# Designing a minibinder against a Brassicaceae TIR domain

The target was a TIR domain-containing protein from Brassicaceae.

Target sequence: MLAISSTKVETGPEVFINFRGAELRTNFVSHLHAELKLQGINAFIDTDEDAGEKLENLFRRIEESRVALAILSSRYTESRWCLDELVRIKECVDRCTLWVIPILYKLKPATVKKLEGDFGDKLWNLWRQRGHHRGDTIIKWDAALQDVAARSLMVLEEHRDYCTIVHFS

Starting minibinder: MKYSQEEKLEFAIYFFIEFFLVLKNKGFISKESYKKQVKNALNFAKNQGIVTEEEAEKLFKKYMKR

Folding the sequences together gives this model.
């Protein structure tokens, strides 16, 4: 694996990491982000808390990215942010400007495809928490989830310690 | 920094191919999943003009032996 000095990087993010959940931030995602940084690859991660960053800024970062890592987990559908980002990721992929790498983190493909259990319930709850959202929002969210689920998925099963996966050196 | 946008993308693509390789070698994904992920990565690289079709084919064969 080629190593890239971090002191040579001046550009925006090459990699956008789309995920939800504090557990991912403190283990899998943080280790992956650190390894990307060690290799000199700029990776953007959005915070779970309300950081005040405008949605248009997040969409611009997705459009500036060349690779998107979409990490779907059981809490993913709690976040309108994650779902709106995934719709934009799909748009960029459809335009052939972005490569999406889907990972199901301790989540079964059938749960996403069938919108089962809490995963599906949270999606519908977000849609019902509308203010003035468009009627096609749920259609776009579902289409983006189904597109990801139809791809060649990397499924990381429960009861495994995945922190050690991202340490290559 | 003097790396072009294509070079930066190339570095990211190779990073993720090695990531898939580690996942496969540790048994977290199947050989079939690994093959498909490497093919997708190299097809993207080809479509972006980073590698030629010939280069992509050579790289694919190389990664299938690892």
């Amino acid at each position: 694996m080629l190593a890239i000095s971090s002191t040579k990087v001046e550009t925006g993010p090459e990699v956008f990491i789309n995920f939800r959940g504090a557990e991912l931030r403190t283990n899998f995602v943080s280790h992956l982000h650190a390894e990307l940084k060690l290799q000199g690859i700029n990776a953007f991660i959005d915070t779970d808390e309300d950081a005040g960053e405008k949605l248009e800024n997040l969409f611009r970062r997705i459009e500036e990215s060349r690779v998107a890592l979409a990490i779907l987990s059981s809490r993913y559908t709690e976040s309108r942010w994650c779902l709106d980002e995934l719709v934009r990721i799909k748009e960029c992929v459809d335009r052939c400007t972005l490569w999406v790498i889907p990972i199901l983190y301790k989540l079964k493909p059938a749960t996403v495809k069938k919108l089962e259990g809490d995963f599906g319930d949270k999606l519908w709850n977000l849609w019902r928490q509308r203010g003035h959202h468009r009627g096609d929002t749920i259609i776009k969210w579902d289409a983006a989830l189904q597109d990801v689920a139809a791809r060649s998925l990397m499924v990381l099963e429960e009861h495994r310690d995945y922190c050690t996966i991202v340490h290559f050196s | 920094m003097k790396y072009s946008q294509e070079e930066k993308l190339e570095f990211a693509i190779y990073f993720f191919i090695e990531f898939f390789l580690v996942l496969k070698n540790k048994g977290f994904i199947s050989k079939e999943s690994y093959k498909k992920q490497v093919k997708n990565a190299l097809n993207f690289a080809k479509n972006q003009g980073i590698v030629t079709e010939e280069e992509a084919e050579k790289l694919f064969k190389k990664y299938m032996k690892r």

Every structure and binding effect described here is a computational prediction rather than a measurement.

## The two helices and the target's hydrophobic face

The first design, M1→K/A41→D, was far less likely to bind than the starting sequence, by the model, and had no reliable pose. Binder M1 had made no lasting contact, whereas A41, in helix 2, had rested on target W99. A carboxylate against that ring may have been costly, although the mutations were not tested separately.

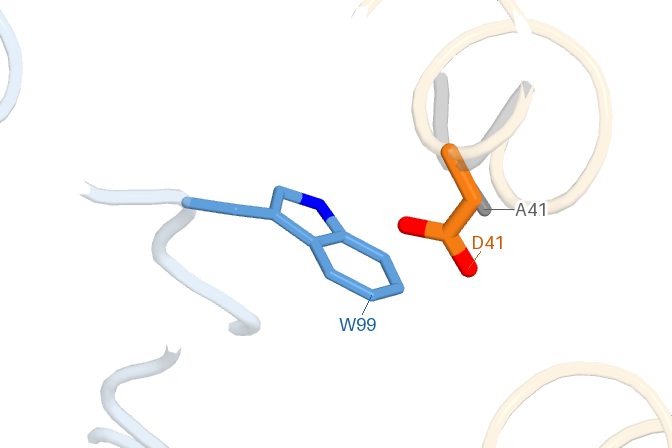
A41→D beside target W99, with the variant laid onto the earlier pose; the old side chain is gray, the new one orange and the target blue. These views use one predicted model apiece and draw its polar contacts as dashes; the discussion ignores those that don't recur across predictions.

F16→Y was predicted to destabilize the complex greatly. In helix 1, the phenylalanine had sat among target V15, L36, V67, L69, W99 and I101. The tyrosine met I101 and V166 in a different pose, suggesting that this nonpolar pocket could not accommodate a hydroxyl.

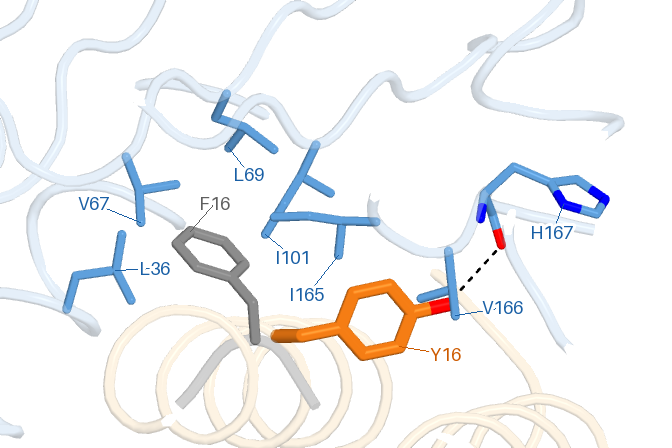
F16→Y with target L36, V67, L69, I101 and V166.

With A12→L, the binder was predicted to bind more tightly. Alanine had only grazed target I41 and V67, while leucine packed against both and reached E14 and V15. The longer side chain probably filled vacant space beside helix 1. This design became the parent sequence, on which further mutations were made.

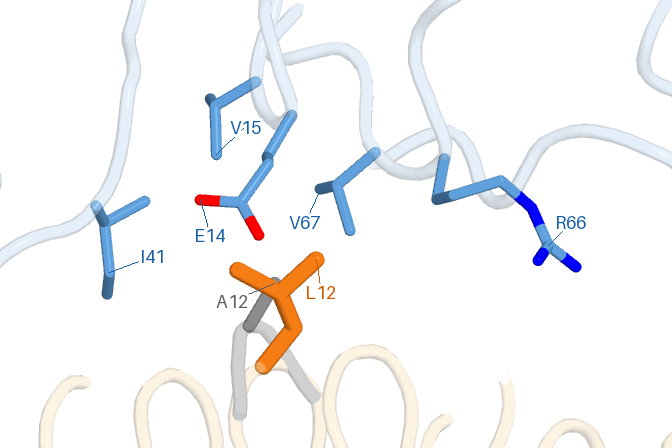
A12→L with target E14, V15, I41 and V67.

F15→M/Q37→N was predicted to bind much more weakly. In helix 2, N37 preserved the glutamine's hydrogen bond to the target S152 backbone and its contact with M154. In helix 1, M15 retained most of the phenylalanine's neighbours but lost target E35, and binder F19 left target L32. Loss of the broad ring was a plausible, though not isolated, cause.

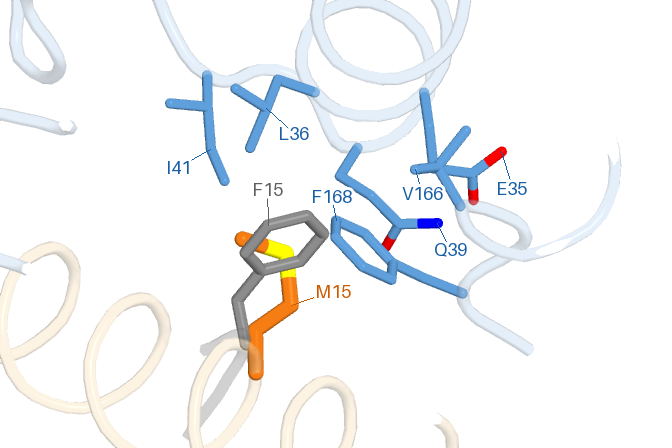
F15→M with target E35, L36, Q39, I41 and F168.

The model rated L12→F/K36→A/F44→M far less likely to bind and could not place it with confidence. Binder L12 had occupied the site around target V15 and V67, K36 had touched S152, and F44 had covered L98 and W99. With contacts on both helices altered, no single mutation could be blamed.

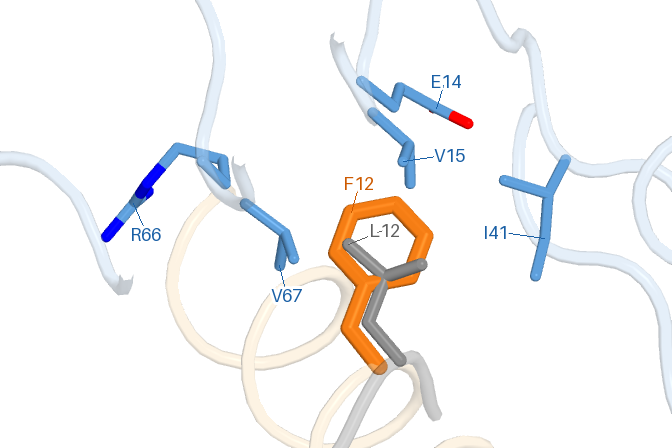
L12→F with target E14, V15, I41 and V67.

## Helix 1 and the target's C-terminal loop

F11→R/V22→N was predicted to stabilize the complex. R11 gave up the phenylalanine's packing on target I41 and merely brushed Q39. Where V22 had hardly reached target I165, N22 hydrogen-bonded to the backbone of I165 and H167 and lay against F168. Binder K26 also gained a bond to the H167 backbone. An amide suited to the loop's exposed backbone may explain the gain, and both mutations entered the parent sequence.

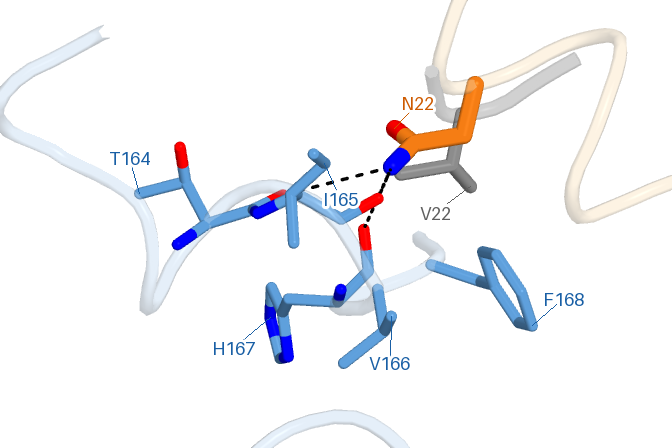
V22→N with target I165, H167 and F168.

K24→R left predicted binding essentially unchanged. Neither side chain made a persistent contact from this helix 1 position, and the accompanying loss of binder K26's bond to target H167 had no evident cost. The parent sequence kept K24.

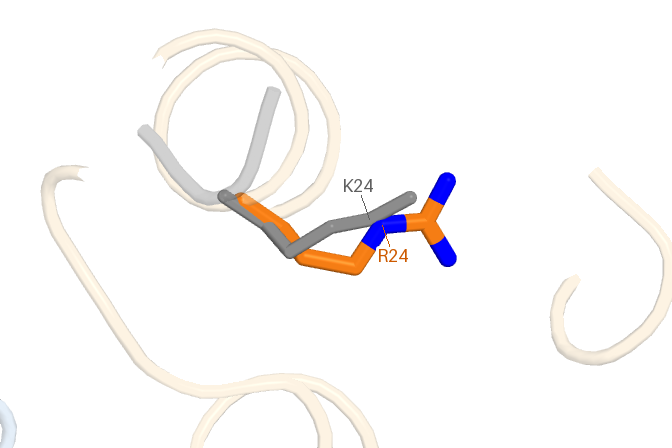
K24→R, with no target residue near enough to be drawn.

For I13→W/F15→N/S33→V, the prediction was weaker binding, with a shifted pose. W13 scarcely met target W99, on which isoleucine had packed, while V33 in helix 2 made firmer contact with M154 than serine had. N15 bonded to the target G40 backbone and still touched I41, but abandoned L32, E35, L36, Q39 and F168. The new bond probably did not repay the lost aromatic packing.

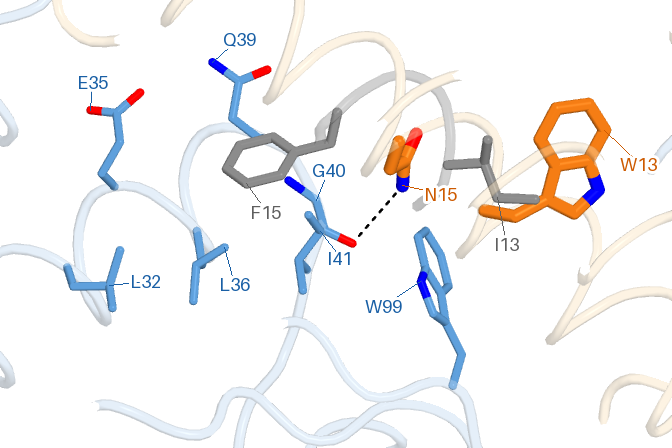
F15→N and I13→W with target L32, L36, G40, I41 and W99.

## Helix 2 and the surface around target W99

K36→N/K39→R/N40→S was more likely to bind, by the model. None of these helix 2 positions had held a steady contact in the parent sequence. N36 now packed on target S152 and S40 hydrogen-bonded to W99, while R39 remained free. Short polar side chains appeared to suit this rim of the hydrophobic face, though their separate contributions were unknown. All three mutations were carried forward.

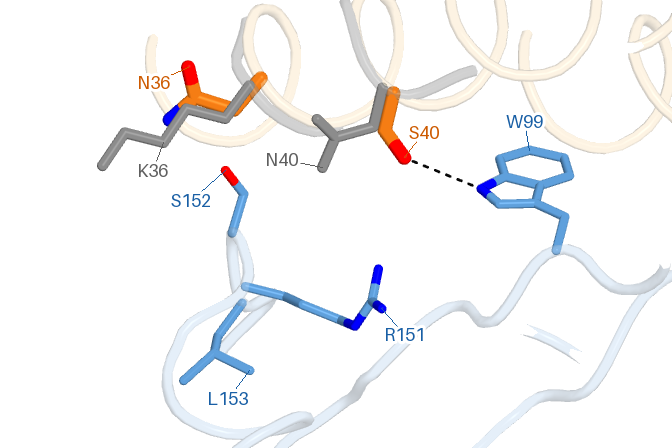
K36→N and N40→S with target W99 and S152.

K8→R/I13→V/A41→G was predicted to bind about as tightly as the parent sequence and was not retained. R8 formed a salt bridge with target E14, which lysine had only skimmed. V13 still packed on target W99, but G41 largely lost alanine's contact with it. The salt bridge may have added little, or been offset by the thinner packing.

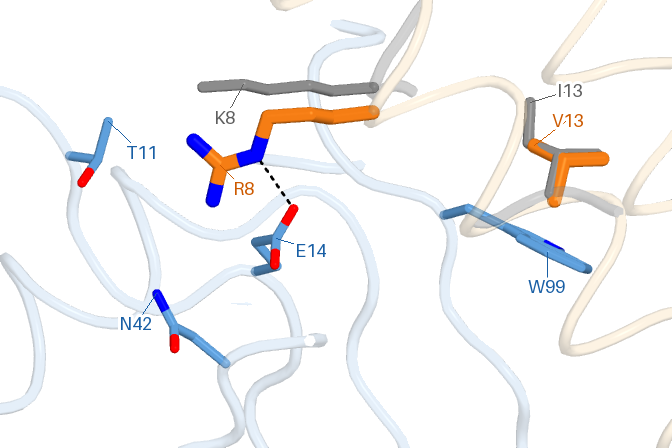
K8→R and I13→V with target E14 and W99.

Nor did I13→V/S33→T/A41→G appreciably change predicted binding. V13 again held target W99 and G41 drew away from it, while T33 packed on M154, which serine had barely reached. Smaller residues at binder positions 13 and 41 thus seemed tolerable, even without the salt bridge. The parent sequence stood.

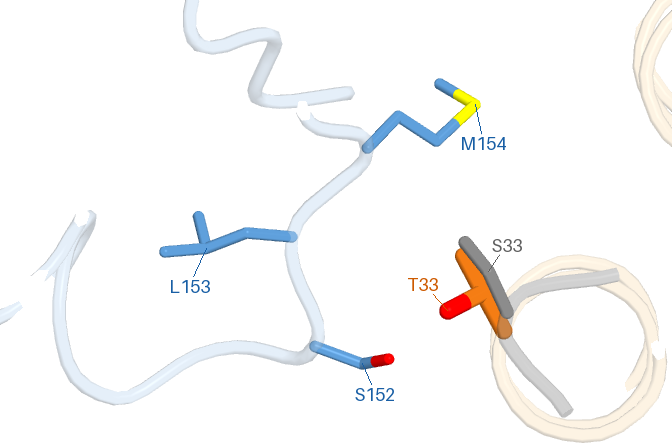
S33→T with target S152, L153 and M154.

## The nonpolar face of helix 1 and its flanking contacts

L12→V/F15→R/L23→V was predicted to destabilize the complex. V12 no longer reached target V15 or V67, and V23 kept I165 but lost M154. R15 hydrogen-bonded to target Q39, yet of the phenylalanine's nonpolar partners it retained only I41. Reduced hydrophobic coverage along helix 1 was the likely cost.

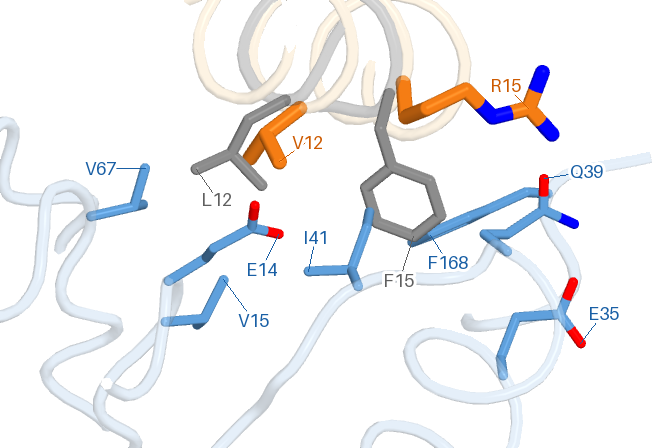
F15→R and L12→V with target V15, Q39, I41, V67 and F168.

Much weaker binding was predicted for F19→I/L23→P/F44→W, whose pose shifted. I19 kept target F168 but lost F28, L32 and V166, and P23 lost leucine's contacts with M154 and I165. Proline, which cannot donate a backbone hydrogen bond, may also have distorted helix 1. W44 added target R66 to its existing contacts with L98 and W99, but any benefit was outweighed.

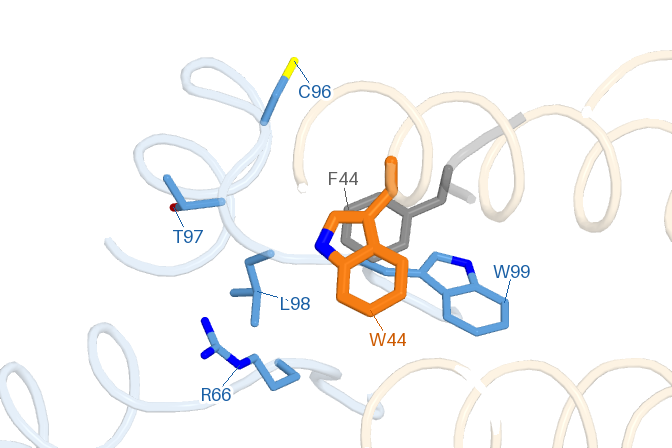
F44→W with target R66, L98 and W99.

K26→E/S33→T was about as likely to bind as the parent sequence, by the model, and was set aside. Glutamate could not donate the hydrogen bond that K26 had been making to the target T164 backbone, and binder N22 lost its bond to I165. T33 again packed on target M154. These loop bonds were either dispensable or balanced by the added packing.

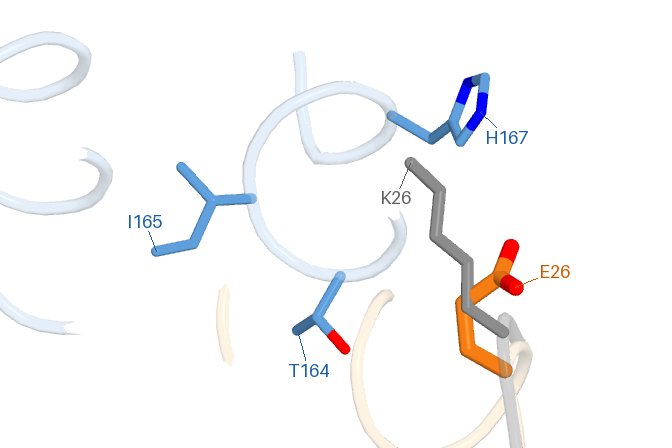
K26→E with target T164, I165 and H167.

F20→W/N22→D/F28→G was predicted to destabilize the complex severely. W20 kept target I101 and M154 but lost W99. D22, lacking the amide donor, lost the bond to the target I165 backbone and the packing on F168. In the binder's connecting loop, glycine removed the ring that had lain against target R160, Y162 and I165. Any of these losses could have contributed.

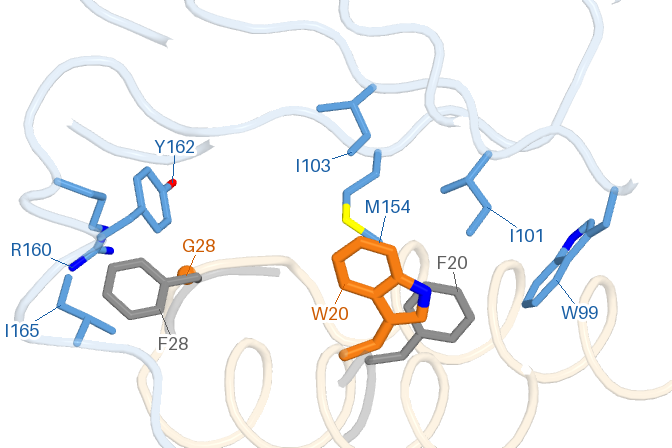
F28→G and F20→W with target W99, I101, M154, R160, Y162 and I165.

By the model, L12→F/F15→Y/G27→K was much less likely to bind. F12 lost leucine's contact with target V15, and Y15 lost L32 and E35. In the loop, K27 found no partner where glycine had brushed target R160. The larger side chains at 12 and 15 may have fitted poorly in neighbouring sites that share target I41.

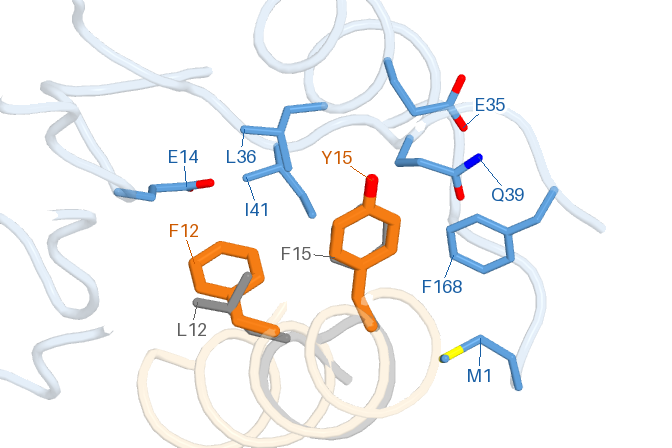
F15→Y and L12→F with target E14, E35, L36, Q39, I41 and F168.

E18→H/F19→A/A41→V was predicted to bind far more weakly. H18, like glutamate, only grazed target F168, and V41 still rested on W99, although binder I13 lost contact with it. A19 kept target F168 but could not reach F28, L32 or V166. As isoleucine had lost the same partners, a large ring appeared important here.

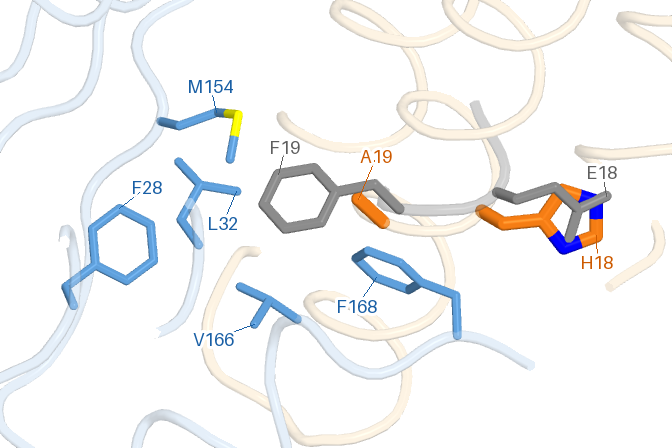
F19→A and E18→H with target F28, L32, V166 and F168.

L12→P/F20→Y was predicted to destabilize the complex substantially. P12 retained target V15 and V67 but lost E14 and I41, and it placed a helix breaker within helix 1. Y20, like tryptophan before it, kept target I101 and M154 but lost W99, suggesting a site closely matched to phenylalanine. The parent sequence was again unchanged.

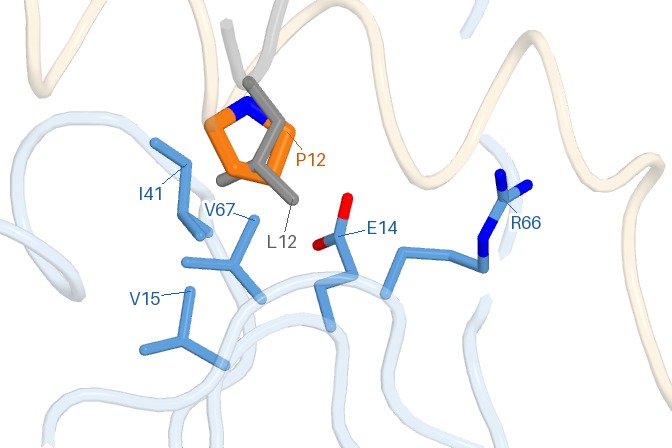
L12→P with target E14, V15, I41 and V67.

## The interface as a whole

The best design combined F11→R/A12→L/V22→N/K36→N/K39→R/N40→S. It had a confidently modelled interface and was predicted to bind much more tightly than the starting minibinder.

Final sequence: MKYSQEEKLERLIYFFIEFFLNLKNKGFISKESYKNQVRSALNFAKNQGIVTEEEAEKLFKKYMKR

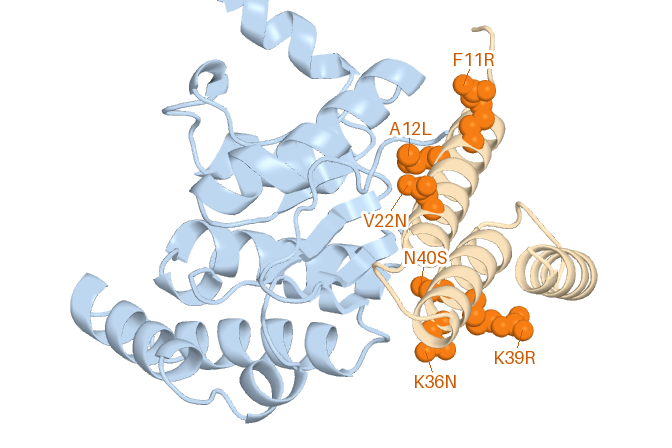
The final complex, with the target pale blue, the binder pale orange and the side chains that differ from the start shown as orange spheres.

The predictions favored a continuous nonpolar face on binder helix 1. This comprised leucine at 12 against target V15, I41 and V67, and phenylalanines at 15 (target L32, L36, I41 and F168), 16 (the pocket around V67, L69 and I101), 19 (F28, L32 and V166) and 20 (W99, I101 and M154). Binder L23, F28 and F44 extended the packing to target M154, Y162 and W99, respectively. The evidence was clearest at positions 12 and 16, which were mutated alone.

At the rim, the predictions favored designs with short, neutral polar residues: binder N22 beside the target's C-terminal backbone, N36 against S152 and S40 bonded to W99. Binder positions 8, 24, 26 and 33 tolerated the changes tried, as did valine at 13 and glycine at 41. They argued against a hydroxyl at 16 and, from combined mutations, against replacing the other helix 1 phenylalanines at 15, 19 and 20, stripping the ring from 28, putting proline in helix 1 or placing a charge at 41 against target W99.